# Reading a nanobody interface with a DUF3783 protein

The starting design is a 115-residue nanobody (VHH) that sits across helix, strand and loop residues of its target, a DUF3783 domain-containing protein from Phascolarctobacterium.

Target sequence: MVSCALLYNFTGKKAEMTKMVCMMMNIRFKSVGQEDYHQPLGALLGMEDVPLKEAKADNASMAEEMLLLHGFGADKLQKFLTALQRVGVGRIDLKAMLTENNRTWSGLDLYEELCKERDAFKQMEEEKRKQKQQAEDKK

Starting nanobody: QLQLVESGGGLVQAGGSMRLSCAASRNIALLRVGWHRQAPGKQRELVAKILDGIIDYADSVKGRFTISRDNTKNTVYLQMNSLKVEDTAVYYCAAELLRLGLEYWGQGTQVTVSS

Modelled complex:
């Protein structure tokens, strides 16, 4: 099974280093241009049962990098992330694995849902901190 | 690993109400949980989803259906009001965490709306 990566909105040194790690680890990768942000994830990965859609002419954008991964075992994933850290690739907050449900989503759909997931996680961490502080104050 | 079990389906007259439950075998507080349905001869469609306090509904059910979550019971509910014959489908509960590629589905529960 071949490990694959889709790189959204990677630029400059971060893009260069991320691609280098992919090549060193035999990870097939594709830099996804803005013209393809509306394309299904599975289509961009070359899945024959997920066809490309007609191009959309709009100004779709992403405010940060997004990394979509497919075909990683747990060990290879951990080594990949560690390698990115060691070569000085900065934080990539928006990462996801391909699933049966999301492979028909566009990159923009995934981007929006990943942002929601991050916000929900931050909100839950904030609520836990407030509850812990209230319990300590009550003592 | 995570098991999802739907319940509450059955037969109901048009205009009636029904509540579906999705019980999880462990904590789902960080998961995106949704209700999907598949009518005979149609593709499965998202009905409602909840992630923490963020809720989305399909246009066809907006104002009639309400999704809610009780994290102390690891359970997500779908309250269905003003039911129509077009709501007849198998309803599935799904939970996912995108950043880890986790995706779990229940076996579904039949909802039949008769006139």
């Amino acid at each position: 099974m071949v490990s694959c990566a889709l790189l959204y909105n990677f630029t400059g040194k971060k893009a260069e280093m991320t691609k280098m790690v992919c090549m060193m680890m035999n990870i097939r990768f594709k830099s996804v241009g803005q013209e393809d942000y509306h394309q299904p994830l599975g289509a961009l990965l070359g899945m024959e049962d997920v066809p490309l859609k007609e191009a959309k002419a709009d100004n779709a954008s992403m405010a940060e990098e997004m990394l979509l991964l497919h075909g990683f075992g747990a060990d290879k994933l951990q080594k990949f992330l560690t390698a990115l850290q060691r070569v000085g690739v900065g934080r990539i907050d928006l990462k996801a694995m391909l699933t049966e449900n999301n492979r028909t989503w566009s990159g923009l759909d995934l981007y929006e849902e990943l942002c929601k997931e991050r916000d929900a996680f931050k909100q839950m961490e904030e609520e836990k901190r407030k509850q812990k502080q209230q319990a300590e104050d009550k003592k | 690993q995570l098991q999802l079990v739907e319940s509450g389906g059955g037969l109901v007259q048009a205009g009636g109400s029904m509540r579906l439950s999705c019980a999880a075998s462990r904590n789902i507080a960080l998961l995106r949980v949704g209700w999907h349905r598949q009518a005979p001869g149609k593709q499965r469609e998202l009905v409602a989803k909840i992630l923490d306090g963020i809720i989305d509904y399909a246009d066809s059910v907006k104002g009639r259906f309400t999704i809610s979550r009780d994290n102390t019971k690891n359970t997500v509910y779908l309250q269905m009001n003003s039911l129509k014959v077009e709501d007849t489908a198998v309803y599935y509960c799904a939970a996912e965490l995108l950043r880890l590629g986790l995706e779990y589905w229940g076996q579904g529960t039949q909802v039949t709306v008769s006139s």

All structures and binding effects here are computed, and none has been measured. Numbering runs sequentially along each chain and follows no antibody scheme.

CDR1 and CDR2 cover the helical surface. Binder R32 and K49 form salt bridges with target E113, binder D56 pairs with target K116, and binder L30, L51, D52 and I54 lie along the stretch from target K116 to M124. In CDR3, L98 nestles among target W105, L110, E113 and L114 while its backbone hydrogen-bonds to that of target M97. Binder E96 and E103 hydrogen-bond to the target loop carrying T99 and N101.

## E96G/E103D

This design comes out far behind the start in the prediction. Both CDR3 glutamates originally hydrogen-bond to target N101, and E103 also bonds to target T99. Glycine removes one side chain and loosens the backbone, while aspartate shortens the other. A weaker hold on the target loop is plausible, but the variant has no reliable pose, and this pair alone cannot assign the blame.

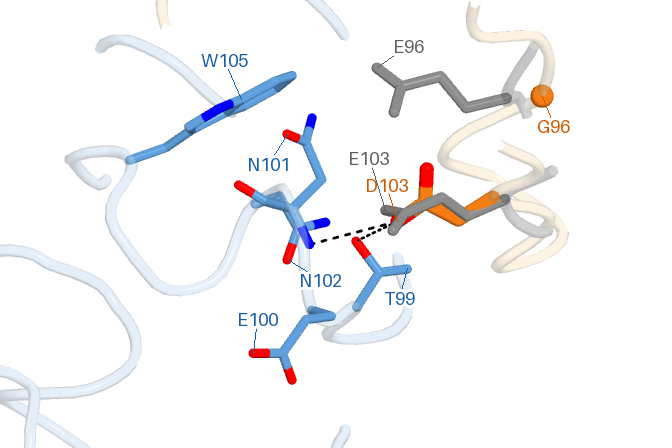
E96G/E103D near target T99, E100, N101, N102 and W105, with old side chains gray, new ones orange and target residues blue. Each close-up shows one of several predicted models, with close polar atoms joined by dashes; the discussion ignores those that don't recur across predictions.

## G53T

G53T gives a better predicted binder and becomes the best design so far. Neither glycine nor threonine at this CDR2 position keeps a steady contact with the target, so the contacts do not explain the gain. Threonine may restrict the loop's flexibility and help position its neighbors.

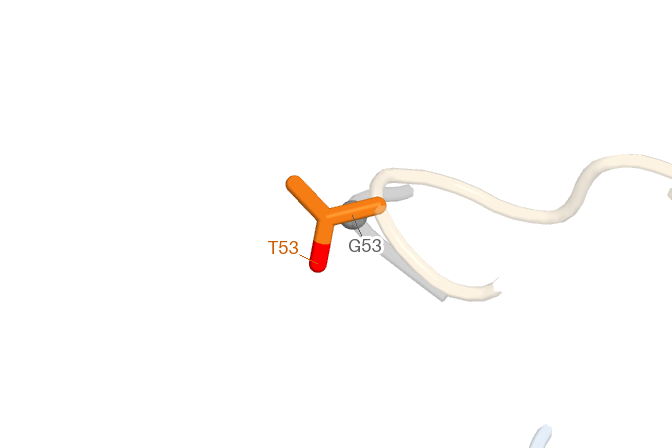
G53T in CDR2, with no target residue near enough to be drawn.

## E103D

Added to the G53T design, E103D leaves the prediction about level and is not kept. Aspartate still rests against target T99 and bonds to the backbone of target N101, although it gives up the hydrogen bond to T99 and the packing against N101. Since the shorter acid is tolerated, the earlier E96G/E103D loss probably comes from E96G or from the combination.

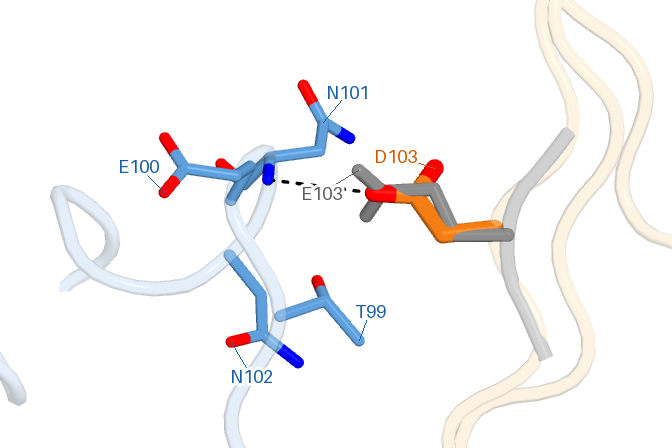
E103D beside target T99, E100, N101 and N102.

## G101W

G101W is predicted to destabilize the complex severely. This CDR3 glycine only grazes target M97 and T99, and with tryptophan there the nanobody cannot be placed with confidence. There may be no room for an indole ring, or the loop may need a backbone shape that favors glycine. A residue with little contact is not necessarily free to change.

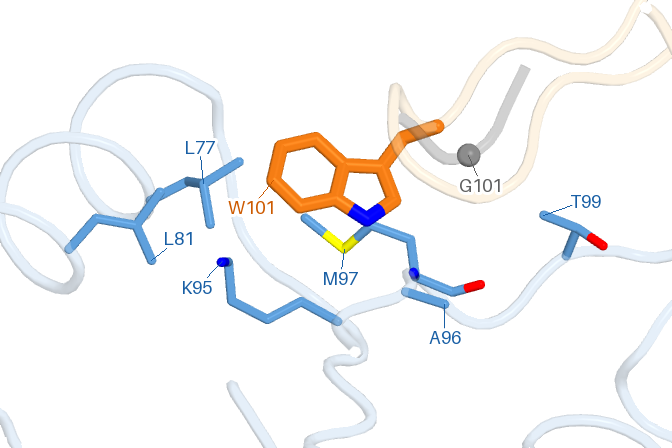
G101W with target L77, L81, K95, A96, M97 and T99.

## E103Q

With E103Q, the design falls far behind in the prediction. Glutamine retains the glutamate's contacts with target T99 and N101 and even adds a hydrogen bond to the backbone of target E100, so the contacts do not account for the drop. Because aspartate is tolerated and the neutral amide is not, the negative charge probably matters, even without an evident salt bridge.

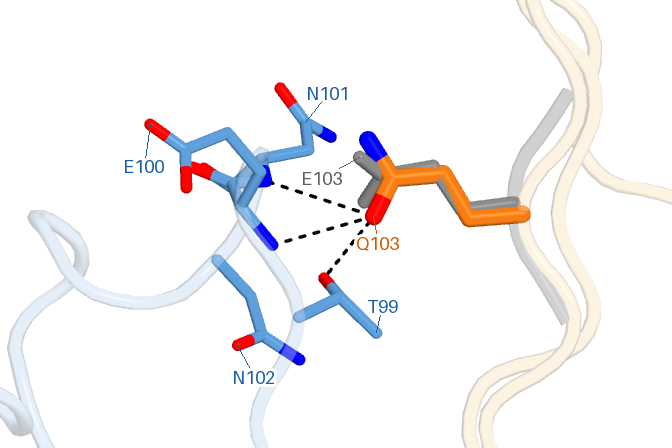
E103Q alongside target T99, E100, N101 and N102.

## L97N/R99M

L97N/R99M makes a much poorer predicted binder. Beforehand, both CDR3 residues engage target E117, L97 by packing and R99 through a backbone hydrogen bond. Afterward, no dependable pose emerges. Asparagine makes a hydrophobic position polar, and methionine removes a positive charge near a target acid. Either could be costly, and their effects cannot be separated here.

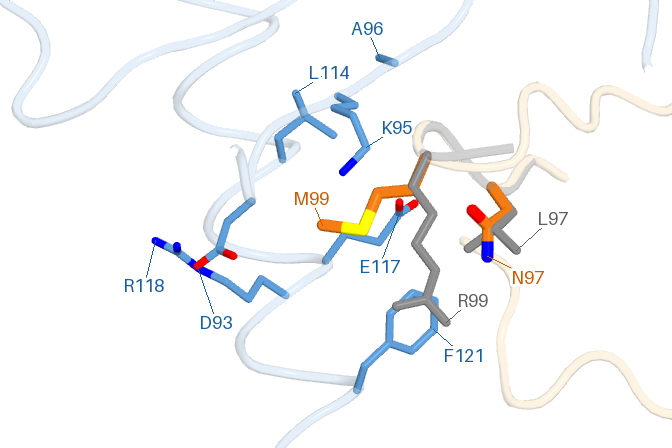
L97N/R99M amid target D93, K95, A96, L114, E117, R118 and F121.

## L30I/I54S

This pair comes out ahead in the prediction and is carried forward with G53T. In the G53T design, CDR1 residue L30 lies against target M124 alone, whereas isoleucine reaches both F121 and M124. In CDR2, serine at 54 preserves the packing against target K116 and adds a hydrogen bond to it. A closer hydrophobic fit and a polar partner for the lysine are both reasonable explanations, but neither substitution is tested alone.

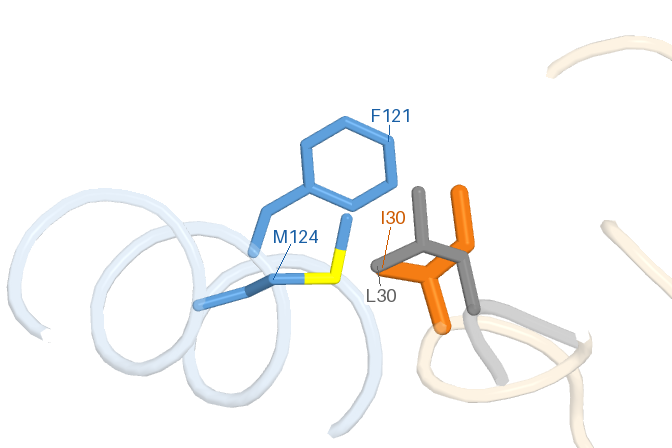
L30I next to target F121 and M124.

## K49L

K49L is a poorer predicted binder than the best design so far. The CDR2 lysine forms a salt bridge with target E113, while leucine finds no lasting contact. Binder R32 gains packing against target W105 but loses its salt bridge with target E117 and its bond to the E113 backbone, and binder S54 stops packing against target K116. The lysine seems to complement this acidic patch and help keep nearby contacts in place.

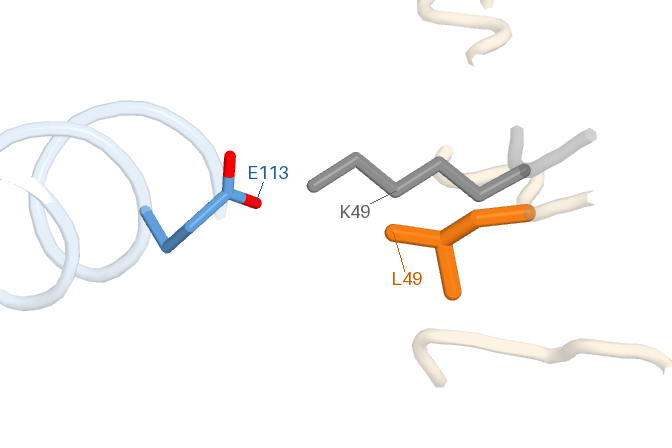
K49L and target E113.

## R32Y

The prediction puts R32Y far behind. In the best design so far, this CDR1 arginine forms salt bridges with target E113 and E117, and it also lies against E113 and bonds to its backbone. The tyrosine variant yields no trustworthy placement. A neutral, rigid ring is probably a poor substitute for a flexible cation between these glutamates.

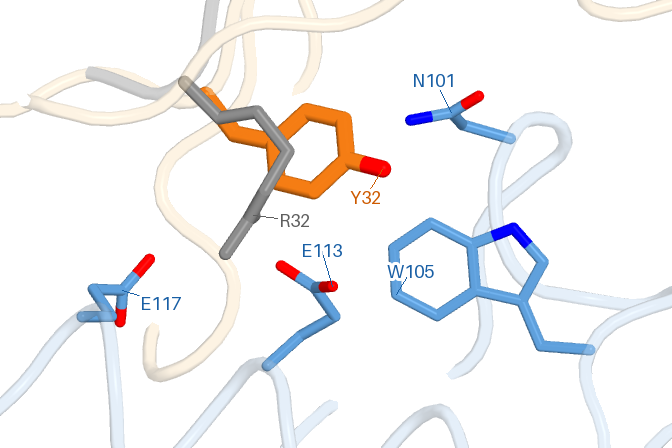
R32Y with target N101, W105, E113 and E117.

## L100F/E103H

Together, L100F/E103H is predicted to destabilize the complex greatly. Binder position 100 only brushes target M97, as either leucine or phenylalanine. At binder position 103, histidine loses the hydrogen bonds to target T99 and the N101 backbone, keeping just a glancing contact with T99. That fits a need for an acid at 103, although the phenylalanine may contribute to the loss.

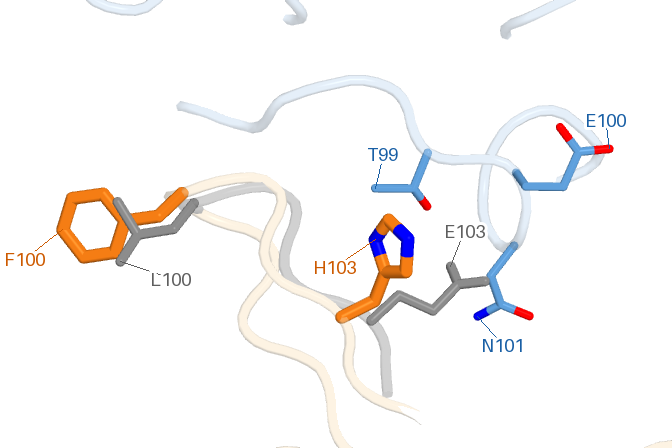
L100F/E103H near target T99, E100 and N101.

## L98Y

L98Y produces a much poorer predicted binder. Tyrosine keeps this CDR3 position's backbone bonds to target M97 and E117 and its packing against target W105, L110 and E113. It leaves target L114, reaches T99 and N102, and hydrogen-bonds to N101, while binder R32 gains packing against target E117. Added contacts need not be favorable overall: placing a hydroxyl in this partly hydrophobic pocket may cost more than the new bond returns.

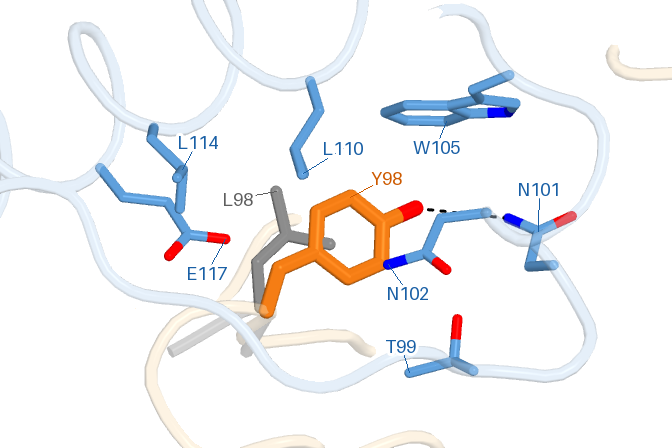
L98Y among target T99, N101, N102, W105, L110, L114 and E117.

## L97F

Predicted binding is essentially unchanged by L97F, so leucine stays. Phenylalanine leans on target E117 just as leucine does, while binder R99 loses its packing against target F121. The position appears to accept a larger hydrophobic side chain without rewarding it.

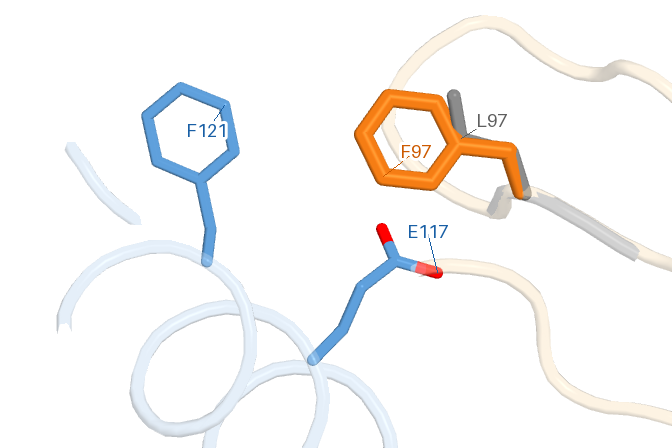
L97F beside target E117 and F121.

## D52R

D52R is predicted to stabilize the complex and joins the best design so far. The CDR2 aspartate simply rests on target A120. Arginine keeps that contact and extends along the helix to hydrogen-bond with target Q123 and form a salt bridge with E127. Elsewhere, binder I30 picks up target A120, and binder S54 loses its contacts with target K116. The longer reach and complementary charge probably outweigh that loss.

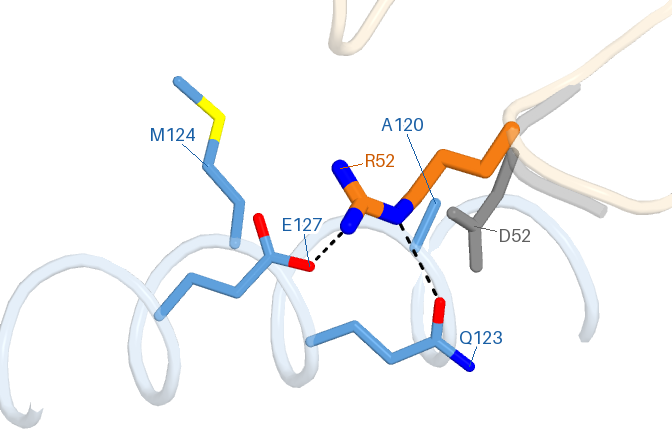
D52R with target A120, Q123, M124 and E127.

## L98F

L98F comes out about even in the prediction and is not adopted. Phenylalanine preserves the backbone bonds and most of the packing, trading target L114 for N102. Binder E96 and R99 gain packing against target N101 and E117 respectively, while binder K49 now sits near the like charge of target K116. Both aromatic variants lose L114, so tyrosine's hydroxyl is a likelier cause of the L98Y penalty than the ring or that missing contact.

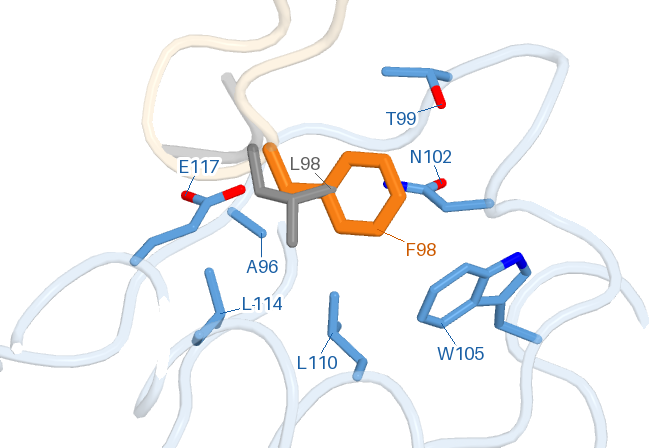
L98F among target A96, T99, N102, W105, L110, L114 and E117.

## L97Y/L100D

The prediction hardly moves with L97Y/L100D, and the pair is not carried forward. Tyrosine maintains the packing against target E117, and aspartate skims target K95 as well as M97. Binder R99 gains hydrogen bonds to the backbone of target D93 and, through its own backbone, to target K95, but it approaches the positive charge of target R91. Binder L98 loses contact with target L110. These gains and losses may roughly cancel.

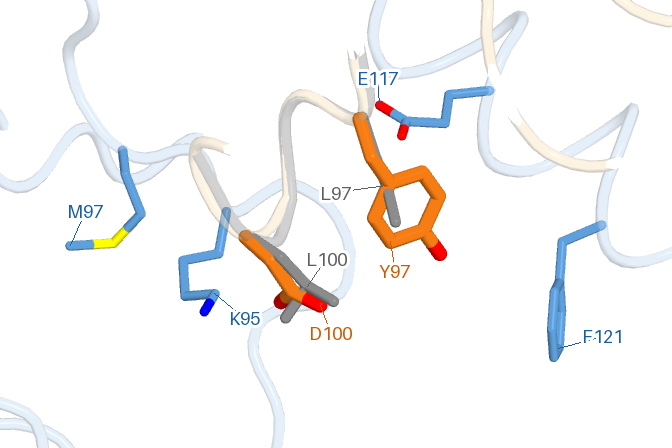
L97Y/L100D near target K95, M97, E117 and F121.

## L30I/D52R/G53T/I54S and what the target wants

The best design overall carries L30I/D52R/G53T/I54S. It is a far better predicted binder than the start, and its interface is modelled with confidence.

Final nanobody: QLQLVESGGGLVQAGGSMRLSCAASRNIAILRVGWHRQAPGKQRELVAKILRTSIDYADSVKGRFTISRDNTKNTVYLQMNSLKVEDTAVYYCAAELLRLGLEYWGQGTQVTVSS

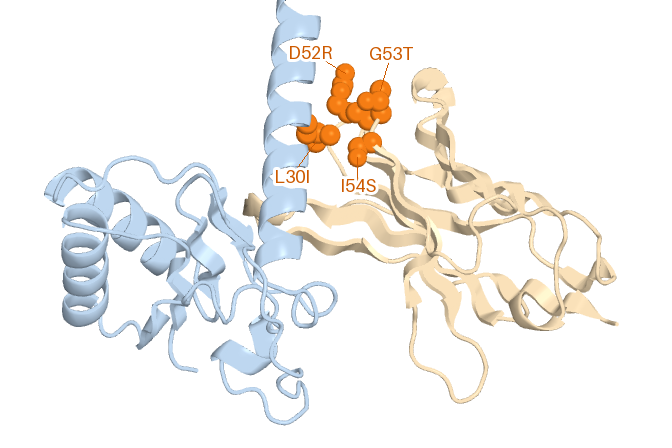
The whole final complex, with the target pale blue, the binder pale orange and the side chains of L30I/D52R/G53T/I54S as orange spheres.

Along the target's helical face, the predictions favor positive side chains opposite the glutamates: binder R32 and K49 at target E113, and binder R52 at target E127. Hydrophobic packing accompanies them, with binder I30 on target A120, F121 and M124 and binder L51 on target K116, E117 and A120. Threonine is preferred to glycine at binder position 53, while the evidence for I30 and S54 applies only to the pair.

In CDR3, the predictions favor leucine or phenylalanine at 98, with its backbone bonded to target M97 and E117. They also favor glycine at 101, an acid at 103 and probably glutamate at 96, these acids facing the target loop around N101. Binder positions 97 and 100 look more permissive, accepting aromatic rings at 97 and, alongside Y97, aspartate at 100.

The binder changes to avoid, according to the predictions, are replacing the cations at 32 or 49 with neutral residues, removing the charge at 103, placing tyrosine at 98 or tryptophan at 101, and making the pairs E96G/E103D or L97N/R99M.